A binder for this site on an ArsR-family transcriptional regulator from Bacillus faces a mixed surface. Acidic side chains lie among aromatic, aliphatic and a few basic ones, across helices, strands and loops, so covering the nonpolar patches also means accommodating polar groups that would otherwise sit in water.

Target sequence: MQKTILEMEKVSSILKLLGDKTRLAMMRMVYEQEYCVCNFVDIFKMSQPSISQHVRKLKDAGLVTEERRGQWIYYSMNTESEYYELVQDVIRHVDLPEGAITCDDNCCN

Starting nanobody (VHH): QVQLVESGGGLVQAGGSLRLSCAASGFTIPIVNMYWYRQAPGKEREWVAAIMWSKGRTEYADSVKGRFTISRDNAKNTVYLQMNSLKPEDTAVYYCYVYSHKKYWGQGTQVTVSA

Predicted structure:
Amino acid sequence: MQKTILEMEKVSSILKLLGDKTRLAMMRMVYEQEYCVCNFVDIFKMSQPSISQHVRKLKDAGLVTEERRGQWIYYSMNTESEYYELVQDVIRHVDLPEGAITCDDNCCN
Amino acid sequence: QVQLVESGGGLVQAGGSLRLSCAASGFTIPIVNMYWYRQAPGKEREWVAAIMWSKGRTEYADSVKGRFTISRDNAKNTVYLQMNSLKPEDTAVYYCYVYSHKKYWGQGTQVTVSA
Repeated sequence: MQKTILEMEKVSSILKLLGDKTRLAMMRMVYEQEYCVCNFVDIFKMSQPSISQHVRKLKDAGLVTEERRGQWIYYSMNTESEYYELVQDVIRHVDLPEGAITCDDNCCN
Repeated sequence: QVQLVESGGGLVQAGGSLRLSCAASGFTIPIVNMYWYRQAPGKEREWVAAIMWSKGRTEYADSVKGRFTISRDNAKNTVYLQMNSLKPEDTAVYYCYVYSHKKYWGQGTQVTVSA
């Protein structure tokens, strides 16, 4: 596996972001499939503002991309991120949160 | 690997109908959300319709709502786009799209609607 040399401070900030249990799980999830905020609300049992704050931090760091479809915004892993391989190295150590595969999309209606 | 093969495009007069198909294979998770996008010459690719894997909920762009219907046949692992009341503005290459670990696009099928 080839490694790109990254700046120390930037790697540290990415690792701090992923050190949060909720954001770590979010990154593990969006590696598998696209999810909207309501999917995260359902799975993590957290308020929508709290979920949106976590997602915004991941987006601002360039770790996820968003796609608007109608009134809904869906998130997926940013495979073009310079931190993509670093994120994969971290998330391969954890499983999907309970319910992530069977999440009912009705919460996005 | 994930493969998406679209078919059913062609030339049709305004007011006519076409049915597009997208056969999908290679998923590690058996069923994924499936989407249609389109791209007209000189324009950005735009979302058209979605069908969700869980209960088959559908969503449509405002420009096609009431005229287009997305559906799927799980036994054939195929998604369809029934396009009715076609307008010249619907002329585009239509793409099937899924996300499974990364973004996958089909090769596209041309739809041309003549006045």

All structures and binding effects here come from computation, not measurement. Numbering runs sequentially along each chain and follows no antibody scheme. Each mutant is made from the incumbent, the best binder so far.

The first mutant has K to R at position 55, in CDR2, where the lysine forms a salt bridge with target D104. Judged against the incumbent, the mutation confers essentially no change in predicted binding, and it is not kept. R55 rests against target D105 instead, while binder M52 loses its contact there. Either cation may suit this acidic stretch.

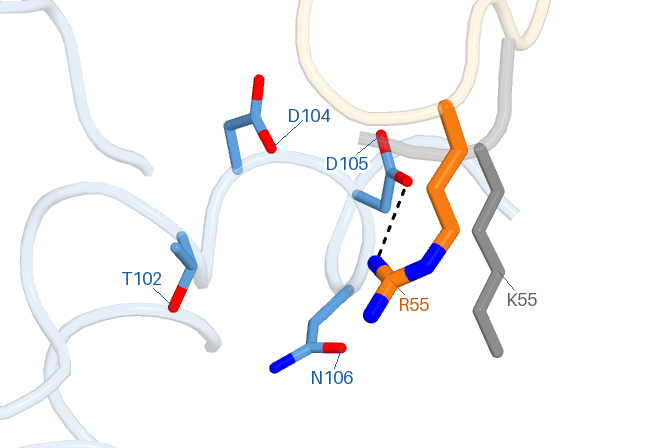
K to R at position 55, with the old side chain in gray, the new one in orange and target T102, D104, D105 and N106 in blue. These views use one predicted model apiece and draw its polar contacts as dashes; a bond that most other predictions lack is treated as absent in the text.

K to N at position 55 is paired with H to G at position 101, in CDR3. The lysine pairs with target D104; the histidine lies against target Y31 and E32, hydrogen bonding to E32 through both side chain and backbone. In predicted binding, the advantage goes to the incumbent by a wide margin. The mutant cannot be placed reliably. Losing partners for two acidic residues is a plausible cause, but the mutations cannot be separated.

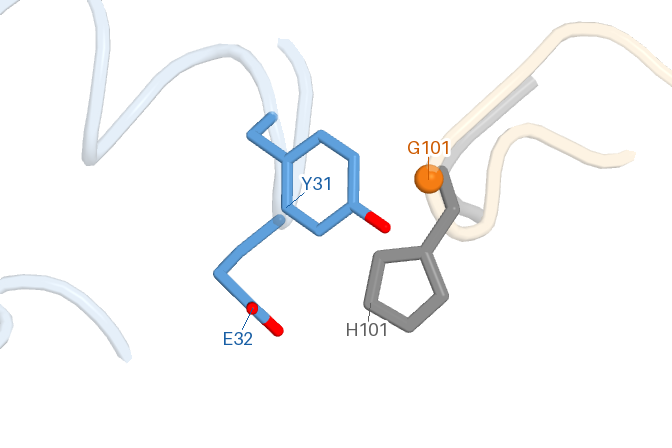
H to G at position 101, beside target Y31 and E32.

Another mutant combines Y to N at position 97, whose tyrosine hydrogen bonds to target E34, with H to L at position 101, next to target Y31 and E32. Assessed for binding, it is predicted to hold the target far less strongly than the incumbent does. No dependable pose emerges. Asparagine may be too short to reach E34, and the leucine side chain cannot hydrogen bond to E32.

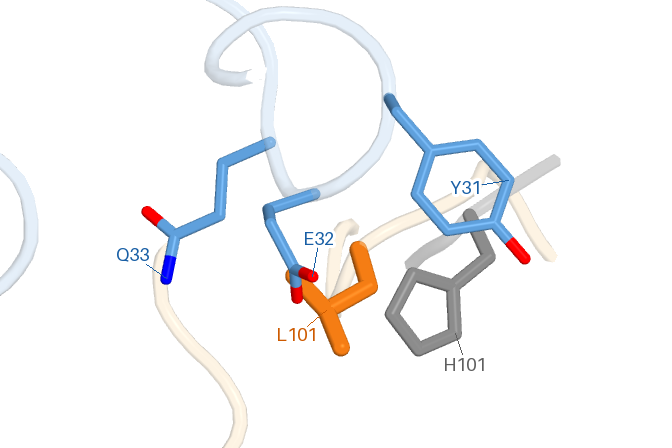
H to L at position 101, laid onto the earlier pose near target Y31, E32 and Q33.

Y to D at position 99 replaces a CDR3 tyrosine that touches target V30, E32, Q33, E34 and S76 and hydrogen bonds to the backbones of V30 and M77. If the binder undergoes this mutation, the complex is expected to form far less readily. Its geometry is uncertain, but aspartate probably gives up the ring's packing while bringing negative charge near two glutamates.

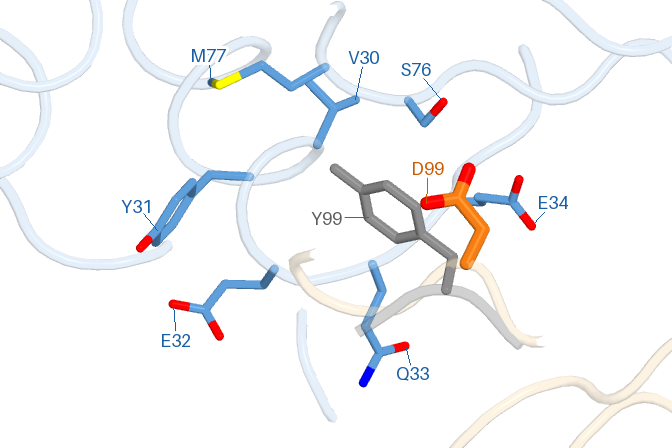
Y to D at position 99, laid onto the earlier pose among target V30 to E34, S76 and M77.

Y to K at position 35, in CDR1, comes with S to R at position 100. The tyrosine hydrogen bonds to target E34 and R69 and lies against R69, while the serine only grazes target E32. Judged against the incumbent, the pair confers greatly diminished predicted binding. There is no trustworthy structure to inspect. Lysine might be repelled by R69, although the bulky new arginine could also be responsible.

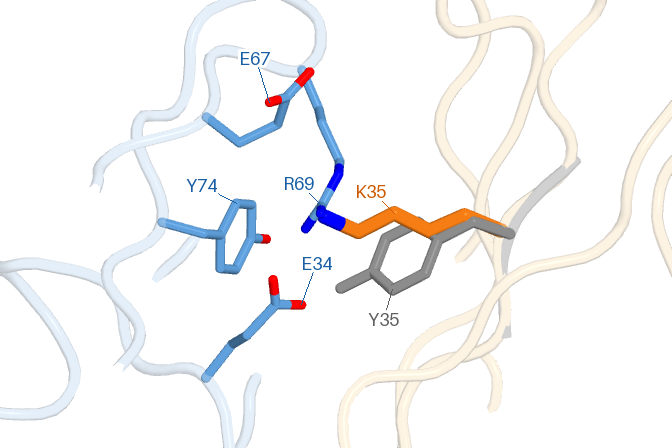
Y to K at position 35, laid onto the earlier pose near target E34, E67, R69 and Y74.

N to D at position 33 alters a CDR1 residue with no consistent target contact. Between mutant and incumbent, computed binding heavily favors the incumbent. The mutant has no well-defined pose, and the earlier contacts do not explain the loss. An added negative charge may be unwelcome near such an acidic surface.

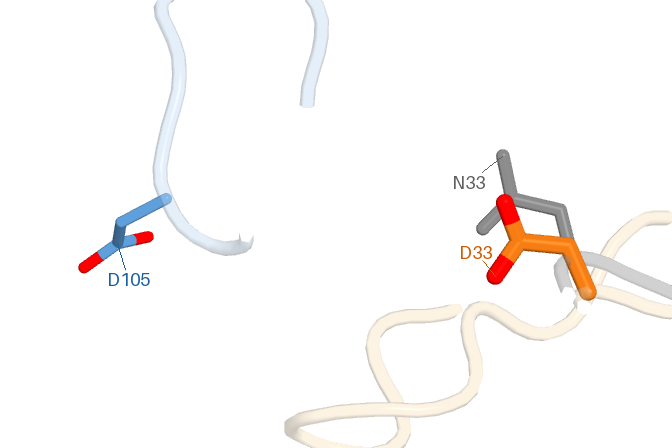
N to D at position 33, with target D105.

Next come E to K at position 59 and Y to H at position 99. The CDR2 glutamate brushes target R69, W72, Y74 and C108, and the tyrosine spans the patch around target V30 and S76. The mutant is predicted to bind much less strongly than the incumbent. Its placement is unresolved. The smaller, more polar histidine may fill the tyrosine's space poorly, but the charge reversal could also contribute.

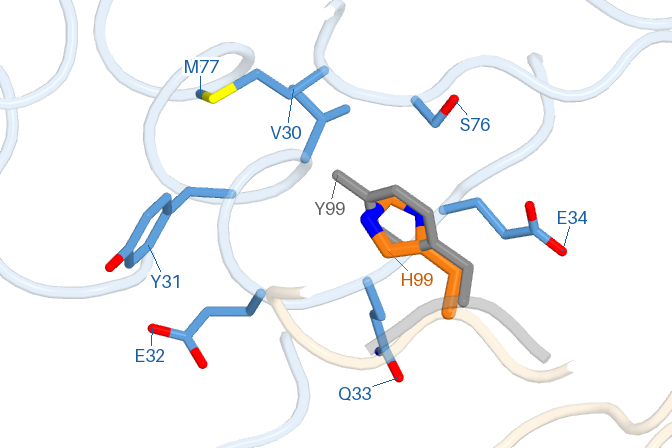
Y to H at position 99, with target V30 to E34, S76 and M77.

Y to W at position 99 exchanges the same tyrosine, with its hydrogen bonds to the target V30 and M77 backbones, for a larger aromatic. With this mutation, the complex is predicted to form more readily, and the mutant becomes the incumbent. W99 loses both bonds but retains the packing and extends it to target Y31 and M77. In CDR1, binder I29 and P30 now meet target I101, and the I31 backbone hydrogen bonds to target Q33. Binder K55 loses its salt bridge to target D104, and binder Y97 its bond to target E34. Broader packing and a more engaged CDR1 appear to outweigh these polar losses.

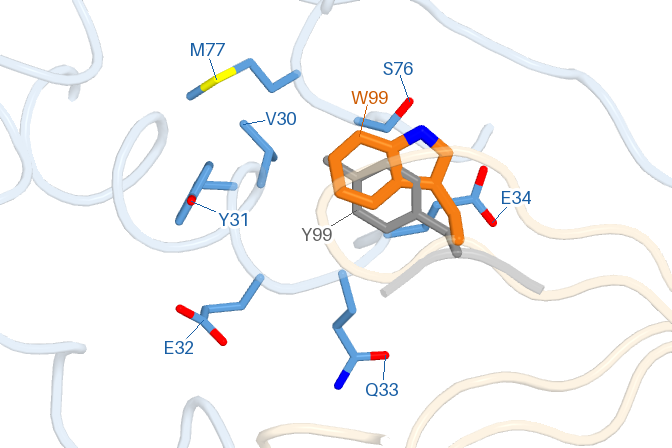
Y to W at position 99, among target V30 to E34, S76 and M77.

With W99 in place, W to F at position 53 shrinks a CDR2 ring that now contacts target Q33, Y35 and A100 to C103. Judged against the incumbent, this confers diminished predicted binding. F53 keeps no lasting contact, and target Q33 loses its packing with binder I29 and its bonds to the binder I31 and N33 backbones. The full indole seems necessary to span this patch and may steady CDR1.

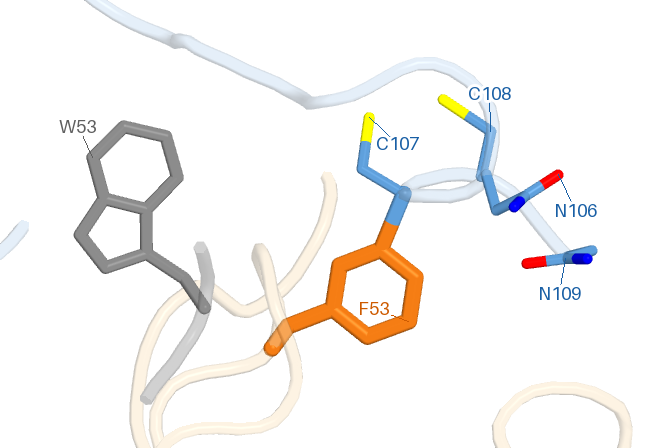
W to F at position 53, with the old binder laid onto the new pose and target N106, C107, C108 and N109 drawn.

V to Y at position 32 enlarges a CDR1 residue that sits against target Q33. In modelled binding, the advantage lies with the incumbent. Y32 still touches Q33 and adds a hydrogen bond to target E32, but binder I29 and P30 leave target I101, and I29 also leaves Q33. The ring probably displaces its own loop, costing more than the new bond returns.

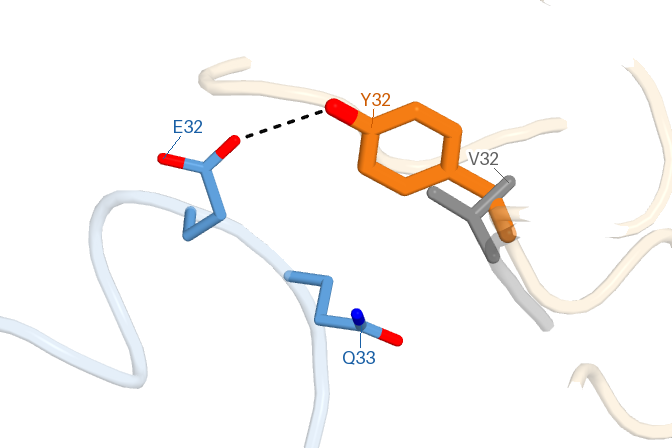
V to Y at position 32, beside target E32 and Q33.

V to Y at position 32 recurs alongside S to T at position 54; the valine touches target Q33, and the CDR2 serine target C103. This mutant is computed to bind less strongly than the incumbent. Y32 stays against Q33, while T54 finds no stable partner. Binder P30 parts from target I101, and the binder I31 and N33 backbones release Q33, again suggesting that added bulk disturbs the fit of CDR1.

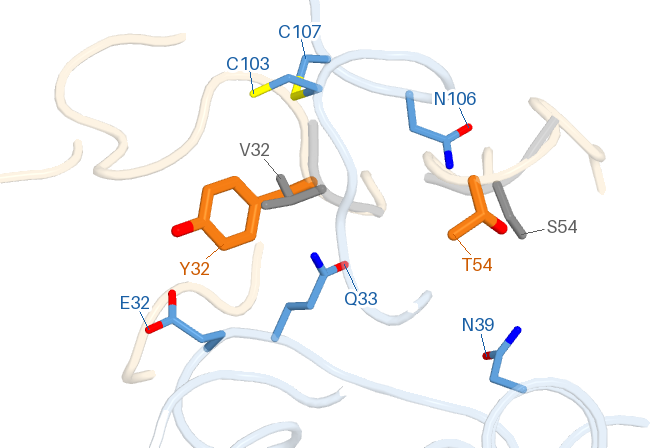
S to T at position 54 and V to Y at position 32, with target E32, Q33, N39, C103, N106 and C107.

V to I at position 32, beside target Q33, is joined by H to G at position 101. Here the histidine contacts target Y31 and E32, bonding to Y31 backbone to backbone and to E32 by its side chain. If the binder undergoes both mutations, the complex is expected to form much less readily. I32 touches target Q33 and I101 and makes a backbone bond to Q33, G101 makes backbone bonds to target Y31 and Y84, and W99 reaches target T79. However, position 101 no longer holds E32, and binder I31, N33 and W53 lose Q33. The missing histidine side chain is a likely factor, though it is not tested alone.

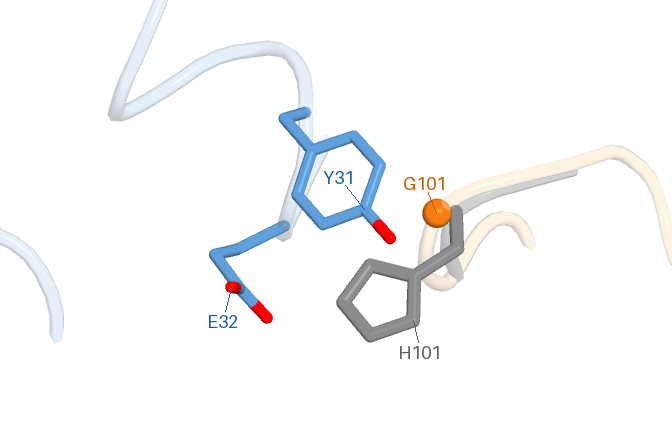
H to G at position 101, with target Y31 and E32.

On its own, S to T at position 54 adds a methyl group to the serine that touches target C103. Set against this mutant, the incumbent has the advantage in predicted binding. T54 hydrogen bonds to the backbone and side chain of target D105, but binder I29 loses target Q33 and I101, and binder N33 loses its bond to Q33. A local gain in CDR2 apparently comes at the expense of CDR1.

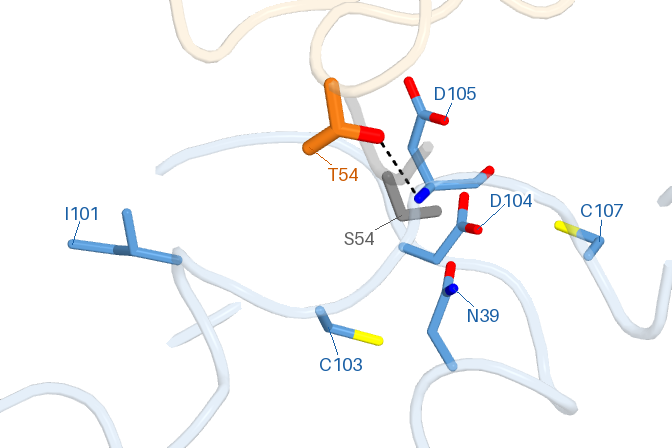
S to T at position 54, with target N39, I101, C103, D104, D105 and C107.

S to V at position 100 accompanies H to R at position 101. The serine skims target E32, while the histidine packs and hydrogen bonds with target Y31 and E32. The mutant is predicted to bind more strongly than the incumbent and replaces it, so both mutations carry forward. V100 remains marginal to the interface. R101 keeps the packing, bonds backbone to backbone with E32 and forms a salt bridge with it. That charge pairing is the likeliest explanation, although valine could help by shaping the loop.

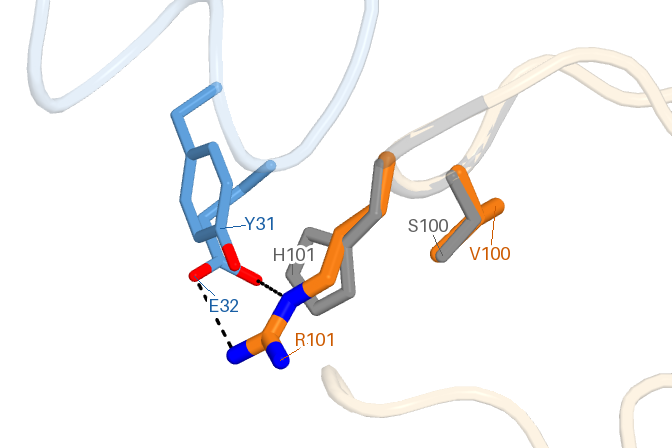
H to R at position 101 and S to V at position 100, beside target Y31 and E32.

I to V at position 29 trims one carbon from a side chain that lies against target E32, Q33 and I101. Judged against the new incumbent, it confers weaker predicted binding. V29 scarcely reaches E32, binder N33 loses its bond to Q33, and binder K55 leaves target D105. Isoleucine's extra reach appears to help seat CDR1.

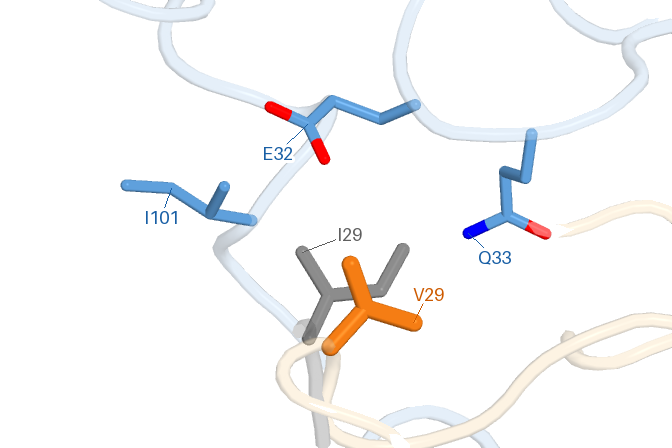
I to V at position 29, with target E32, Q33 and I101.

I to H at position 29 is combined with Y to Q at position 35. The isoleucine touches target E32, Q33 and I101; the tyrosine hydrogen bonds to target E34 and R69 and rests on R69 and Y74. With these mutations, the modelled complex forms less readily. H29 retains only I101, while Q35 keeps the E34 bond and R69 packing. The pose shifts: backbone bonds to target Q33 pass from binder I31 and N33 to P30 and V32, P30 meets target C103, and binder T28 loses its bond to target E32. The new arrangement seems not to repay the lost contacts, and either mutation could be the cause.

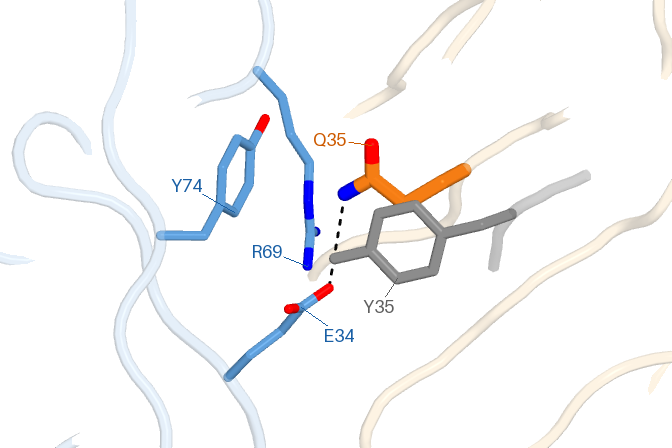
Y to Q at position 35, with target E34, R69 and Y74.

The best design overall carries Y to W at position 99, S to V at position 100 and H to R at position 101. Its interface is modelled with confidence, and its predicted binding is far better than that of the starting nanobody.

Final sequence: QVQLVESGGGLVQAGGSLRLSCAASGFTIPIVNMYWYRQAPGKEREWVAAIMWSKGRTEYADSVKGRFTISRDNAKNTVYLQMNSLKPEDTAVYYCYVWVRKKYWGQGTQVTVSA

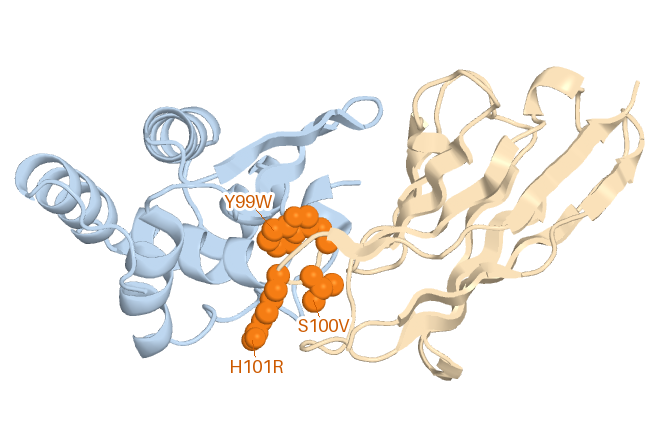
The whole final complex, with the target in pale blue, the binder in pale orange and side chains that differ from the start as orange spheres.

For this target, the predictions favor two large aromatics on the binder: W99 across target V30 to E34, S76 and M77, and W53 against the target loop from A100 to C103. At position 101 they favor a side chain that can pair with target E32, with arginine, tested alongside V100, the best of those tried. In CDR1 they favor isoleucine at 29, a compact valine at 32 and tyrosine at 35, with the loop's backbone bonded to target Q33. Position 55 accepts lysine or arginine. They disfavor aspartate at 33 or 99, smaller side chains at 29 or 53, and combinations that put glycine or leucine at 101. Extra bulk at 32 or 54 is also disfavored, even when it adds a hydrogen bond, probably because it loosens the contacts of CDR1.